# A nanobody against a Helicobacter DUF779 protein

This site on a DUF779 domain-containing protein from Helicobacter sets acidic side chains among aromatic rings, across loops, strands and a helix. A binder has to cover the rings while replacing the water it strips from nearby carboxylates and backbone. All structures and outcomes here were computed, not measured.

Target sequence (possibly one domain of the protein): MRVLLMGVPKVILTEEARALIQELKASHPDFIFYQSCGCCDGSVVYVYDRADFKLGDNDICLGSVGGVEFYMHKNQYAYQKHTQLILSVKPIEASEYSLEYGMGKSFEIKSRLFTSEELKAIEQEII

Starting nanobody: EVQLVESGGGVVQPGGSLRLSCVASRIDYELYIMAWYRQTPGNQRDWLATIFRTGRTNYADSVKGRFTVSRDNAKNTVYLQMNSLRPEDTALYYCRDVQGDYWGQGTLVTVSS

Computed backbone of the complex, before any changes:
């Protein structure tokens, strides 16, 4: 069945990222992902307890991965709307502001361009 | 615009204690993710501790066990309790509002006999 019956997900995850999400849920039942704008140190994905992070009016939800909502600023989305985001794990300590800090591994975002067929499907769903 | 104001710096002997405070200039600005940094001349600012709105904390290894970050959300204030101070803790201490990227002016701590 082609994408016309199902949405093309903006964000997907690797098996390693799914496992890390489950590990974090043991201690943090209600967290979010937030991808920063590419400012001082580039675009970085952070993990916040929902109660710790103030979502603004210009933050949009891109969907859920592993039962966790993924947010970014609408301007960052406009810049990246032609790409699929792939939530993965690297064996490098997380930012000191992220929930996975201290675990010796961290989430990262990789991206790929949507195919022409995927882009057509996305545009049809918006209509 | 928000300004952060640090206070509580001063001169203290080795082994002594100080408590730093950080407040926002606007009473209606809620502090969420807050951090403490310090800076010595000729060096970049070093991260020391983070405190989240829920009270969860992270510490740099260099200060873990000696420094305690805390907050009073009713007073919109964040604190850094510094114990067992050493001469190498001499620095200008800053608080930071992480989401807004606001910094204070710094408060000077000097640990000297």

Residues are numbered sequentially along each chain, without an antibody scheme. Every change was made to the nanobody, on the running best of the time.

## The surface around target Asp52

Binding with Arg56Gln was predicted to worsen. In CDR2, Arg56 had formed a salt bridge with target Asp52 and rested against target Leu99. Glutamine kept the leucine contact but could not pair charges, which probably outweighed the hydrogen bonds gained elsewhere.

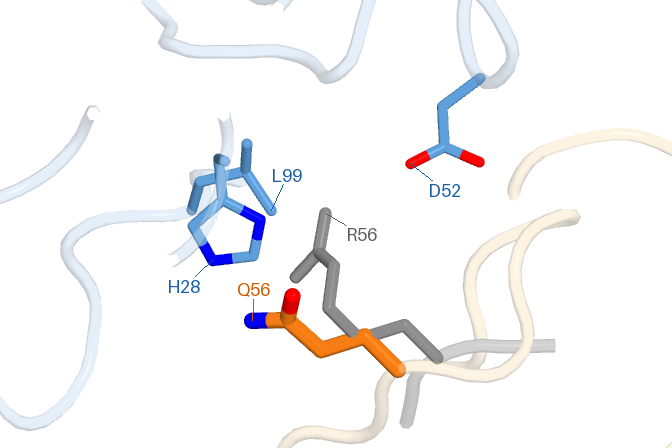
Arg56Gln near target His28, Asp52 and Leu99, with the old side chain in gray, the new one in orange and target residues in blue. Here and below, any dashes link polar atoms that lie close in one sampled model; the text goes by what most predictions agree on, which may be fewer bonds.

Applied to CDR3, Gln99Arg was predicted to be detrimental. Arginine still lay against target Phe53, but exchanged glutamine's hydrogen bond to the backbone of target Lys54 for a salt bridge with target Asp59. The new charge pair apparently did not repay the loss.

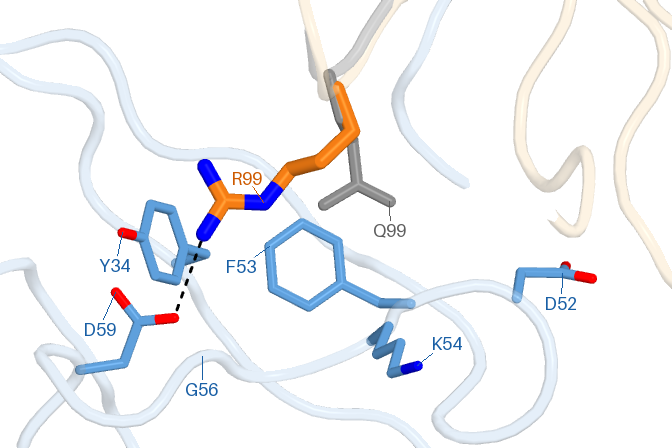
Gln99Arg with target Tyr34, Asp52, Phe53, Lys54, Gly56 and Asp59.

Against the running best, Ile33Thr in CDR1 likely lost on binding. Isoleucine had packed against target Tyr48, whereas threonine hydrogen-bonded to the backbone of target Asp52. Nonpolar cover for the ring seemed to be worth more than that bond.

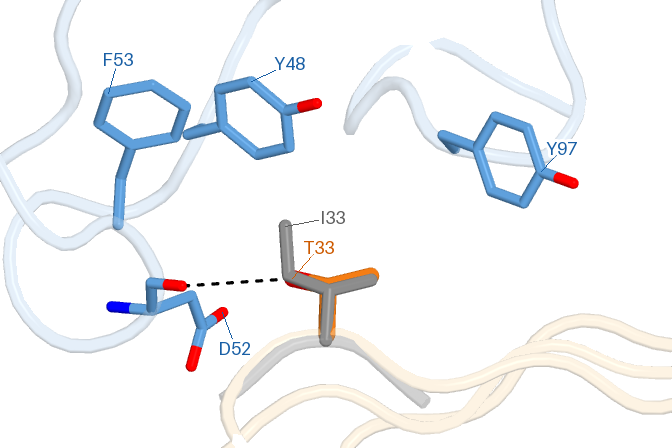
Ile33Thr with target Tyr48, Asp52, Phe53 and Tyr97.

The Arg53His variant was modelled as a much weaker binder. Arg53 in CDR2 had hydrogen-bonded to target Asp52 through its own backbone, and the variant could not be placed reliably on the target. Histidine has the same backbone atoms, so that contact alone did not explain the result.

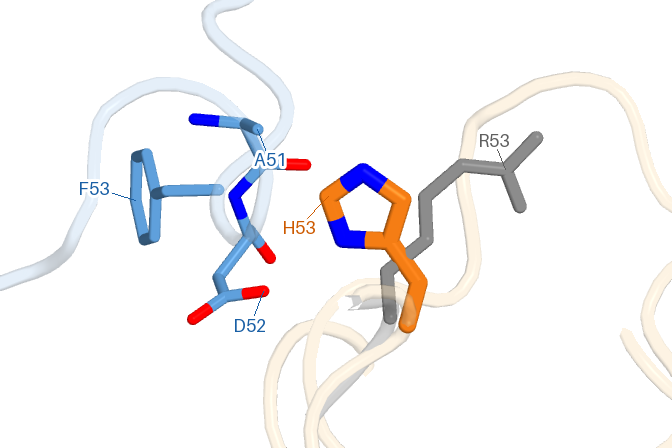
Arg53His laid onto the earlier design's pose, with target Ala51, Asp52 and Phe53.

## The margins of the interface

Predicted binding improved with Tyr29Asp and Tyr59Ile together, and this candidate became the running best. Position 29 in CDR1 had no consistent target contact before or after, and position 59 in CDR2 only grazed target Tyr101 in either form. Elsewhere, binder Thr50 gained a hydrogen bond to the backbone of target Glu96, and binder Arg56 a salt bridge with target Asp49. The benefit may have been indirect, and neither change could be credited alone.

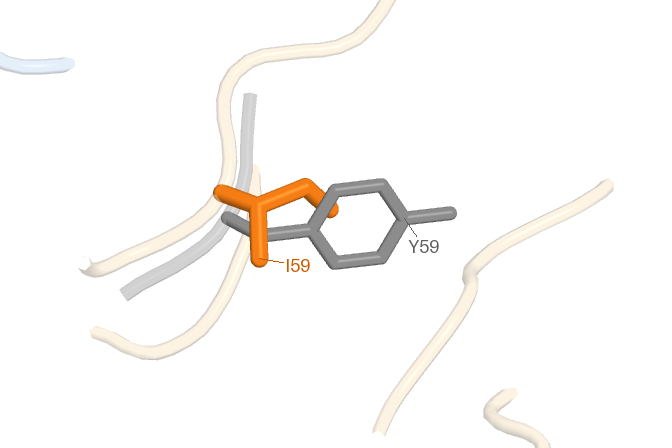
Tyr59Ile, with no target residue close enough to be drawn.

## The aromatic patch and its flanking loops

Val98Leu in CDR3 was predicted to be strongly detrimental. Leucine packed against target Tyr97 as valine had, but binder Tyr37 and Arg96 lost their hydrogen bonds to that tyrosine, and binder Thr50 lost its bond to target Glu96. Leucine's shape may have unsettled the fit around the ring.

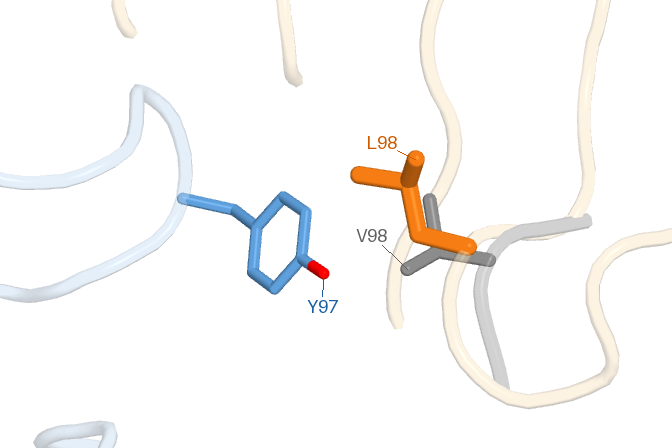
Val98Leu beside target Tyr97.

Against the running best, Ile33Asn with Gln99Gly likely lost by a wide margin. The original side chains had contacted target Tyr48 and target Phe53 and Lys54, respectively, and the candidate had no dependable modelled position. Lost packing was a plausible cause, but the two changes could not be separated.

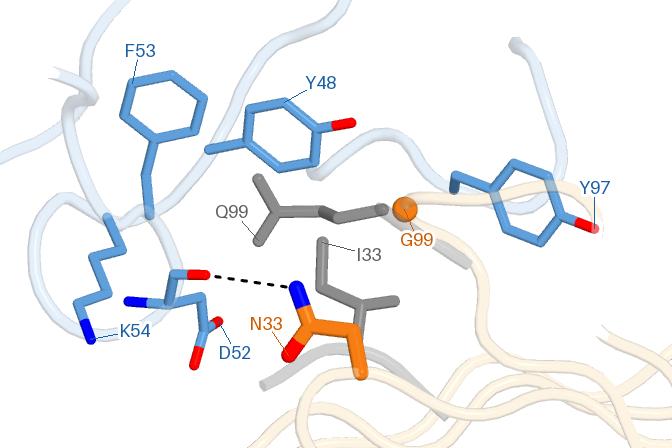
Ile33Asn and Gln99Gly with target Tyr48, Asp52, Phe53, Lys54 and Tyr97.

The Asn58Leu variant came out as the weaker predicted binder. In CDR2, asparagine had hydrogen-bonded to the backbone of target Glu96 and leaned on target Tyr101, while leucine merely packed against Glu96. Binder Thr50 also lost its bond to Glu96, and binder Arg56 its bridge to target Asp49. The amide had probably helped hold this stretch in place.

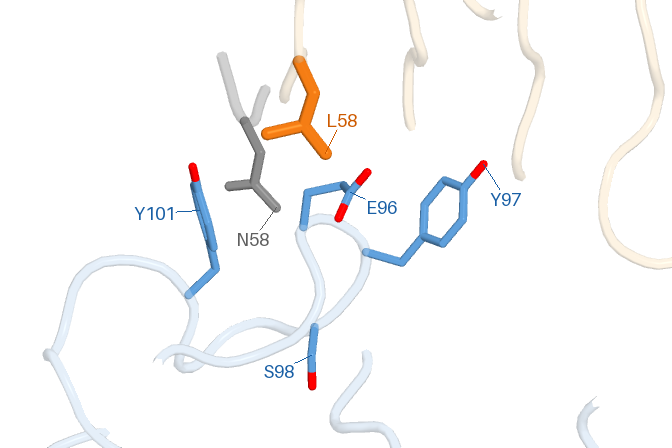
Asn58Leu with target Glu96, Tyr97, Ser98 and Tyr101.

Computed binding worsened sharply with Phe52Ile. The CDR2 phenylalanine had lain against target Tyr48, Asp52 and Tyr97, and no trustworthy placement emerged for the variant. Isoleucine branches next to the backbone, which may have suited this space or the loop poorly.

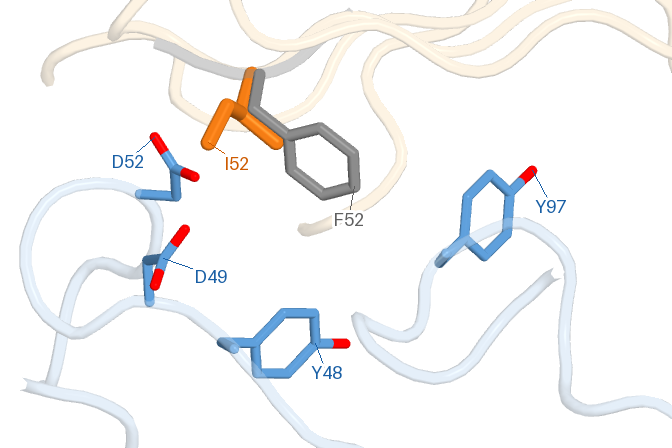
Phe52Ile laid onto the earlier design's pose, with target Tyr48, Asp49, Asp52 and Tyr97.

Applied to CDR1, Tyr32Phe was predicted to be about neutral, and the running best kept its tyrosine. Either ring packed against target Asp52, Phe53 and Lys54, suggesting that the hydroxyl added little.

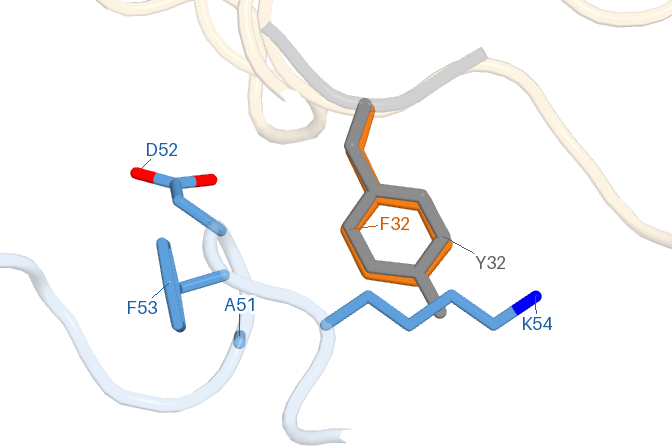
Tyr32Phe with target Ala51, Asp52, Phe53 and Lys54.

Against the running best, Asn58Asp likely lost heavily. Aspartate hardly reached target Glu96, giving up asparagine's backbone hydrogen bond and its contact with target Tyr101. Binder Thr50 and Arg56 lost contacts too. Like leucine, aspartate has no side-chain hydrogen-bond donor, and its charge probably added repulsion from the glutamate.

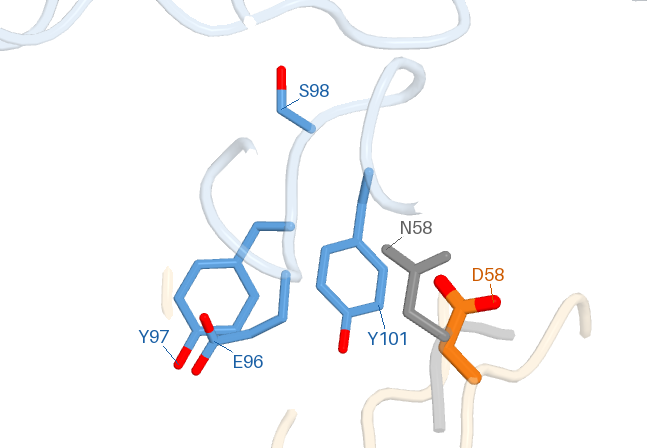
Asn58Asp with target Glu96, Tyr97, Ser98 and Tyr101.

The candidate combining Asp29Tyr and Phe52Pro was modelled as a far weaker binder. Position 29 still made no steady contact. Proline touched target Asp52 but not Tyr48 or Tyr97, and binder Arg56 lost hold of target Asp52 and Leu99. Proline may have distorted CDR2, though its effect was not isolated from the reversal at position 29.

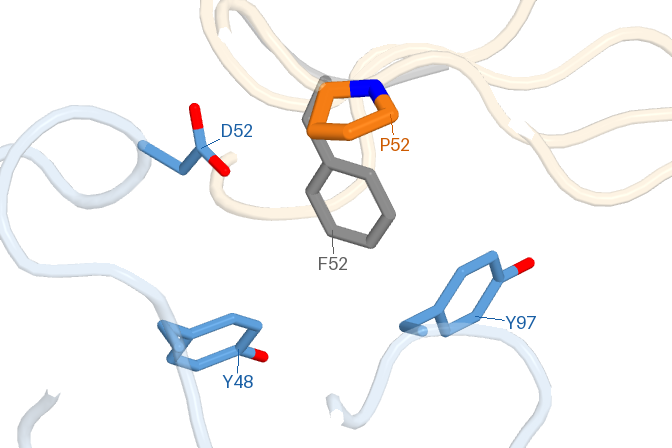
Phe52Pro with target Tyr48, Asp52 and Tyr97.

## Around the ring of target Tyr97

Predicted binding improved with Thr50Val in CDR2, which was carried forward. Valine kept threonine's packing against target Tyr97 but dropped the hydrogen bond to the backbone of target Glu96. Binder Trp47 also left target Tyr101, and binder Arg96 lost its bond to Tyr97. The contacts alone did not explain the gain, but a methyl may have been cheaper than a hydroxyl to bury beside the ring.

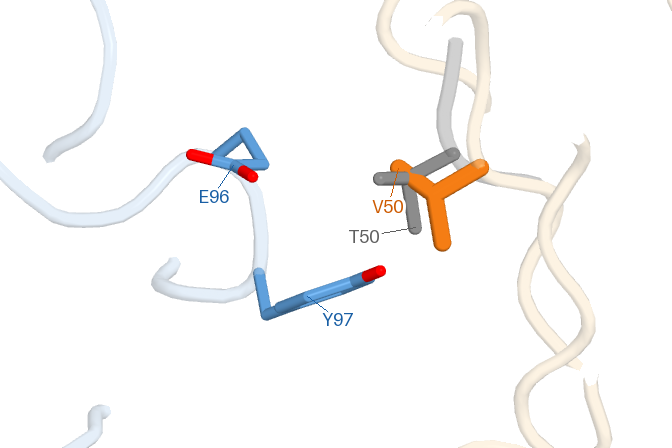
Thr50Val with target Glu96 and Tyr97.

Applied to this new running best, Val98Lys was predicted to be beneficial and was also kept. Lysine retained valine's contact with target Tyr97 and reached target Tyr46. The Trp47 and Arg96 contacts just lost returned, although binder Phe52 left target Tyr48. Lysine's long chain could lie along the rings, and its charge plausibly suited an aromatic, acidic neighborhood.

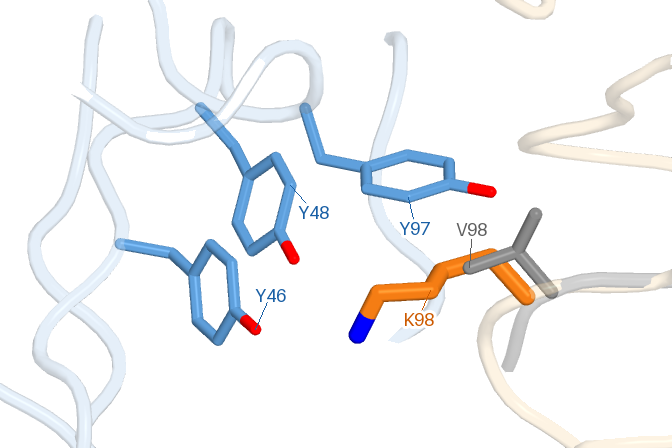
Val98Lys with target Tyr46, Tyr48 and Tyr97.

Against the running best, Lys98Met likely lost by a large margin. Methionine touched target Tyr97 but no longer Tyr46. Binder Ile33 and Ala35 came away from Tyr97, and binder Trp47 traded target Tyr101 for Tyr97. Together with the leucine result, this suggested that nonpolar length alone could not supply what lysine did.

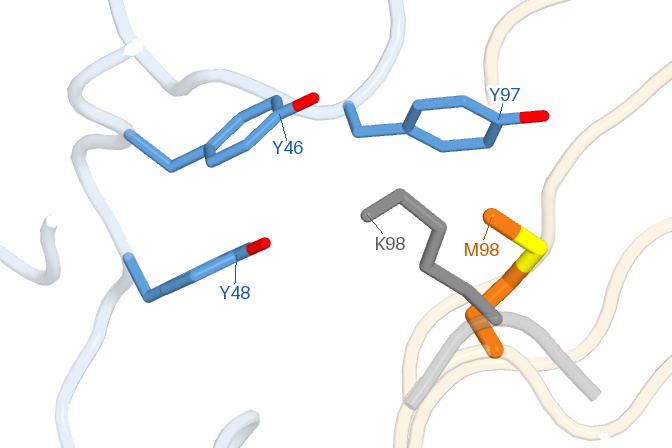
Lys98Met with target Tyr46, Tyr48 and Tyr97.

The Phe52Leu variant was predicted to bind about as well as the running best, and was not adopted. Leucine kept the contact with target Asp52 but lost Tyr97. Binder Val50 gained packing on target Glu96, while binder Arg53 lost a bond to target Ala51 and binder Arg56 its bridge to target Asp52. These contacts did not readily explain a tie. A ring seemed dispensable here, and leucine, branching farther out as phenylalanine does, may have fitted better than isoleucine or proline, although those were tried in an earlier background.

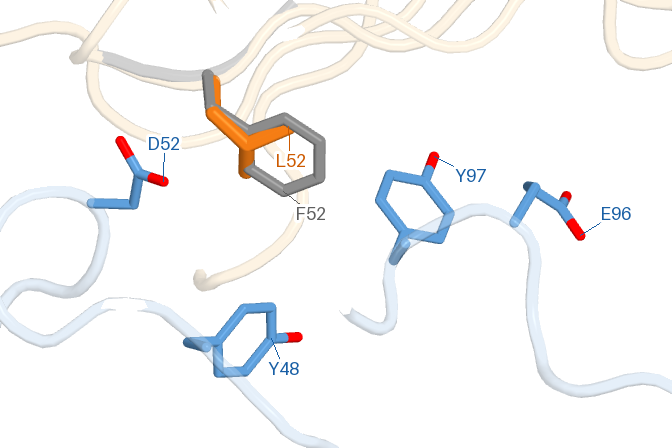
Phe52Leu with target Tyr48, Asp52, Glu96 and Tyr97.

## The whole interface

The best design overall carried Tyr29Asp, Thr50Val, Tyr59Ile and Val98Lys. It was predicted to bind far better than the starting nanobody, with a confidently modelled interface.

Final sequence: EVQLVESGGGVVQPGGSLRLSCVASRIDDELYIMAWYRQTPGNQRDWLAVIFRTGRTNIADSVKGRFTVSRDNAKNTVYLQMNSLRPEDTALYYCRDKQGDYWGQGTLVTVSS

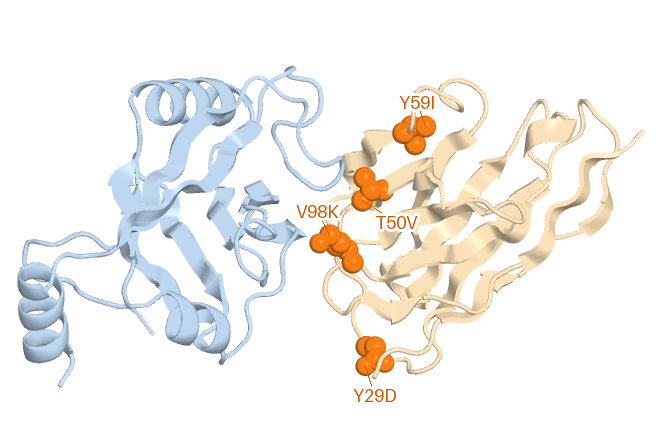
The final complex, with the target in pale blue, the binder in pale orange and side chains that differ from the start as orange spheres.

## What the target asked of a binder

The predictions favored enclosing target Tyr97 with nonpolar surface from binder Ile33, Ala35, Val50 and Phe52, with hydrogen bonds from binder Tyr37 and Arg96. At binder position 98 they favored lysine, which also reached target Tyr46. Position 52 accepted phenylalanine or leucine, and position 32 either tyrosine or phenylalanine.

Around that core, they favored specific polar partners. Binder Arg56 paired with target Asp49 and Asp52, while binder Arg53 and Thr54 hydrogen-bonded to Asp52. The neutral amides of binder Asn58 and Gln99 met the backbone of target Glu96 and Lys54, respectively.

They disfavored neutralizing binder position 56, putting an acid or leucine at 58, making 33 polar, and using histidine at 53 or arginine at 99. Leucine or methionine at 98 and isoleucine at 52 also fared poorly, as did proline at 52 in a paired change. A new hydrogen bond or salt bridge did not ensure a predicted gain when it displaced an existing contact.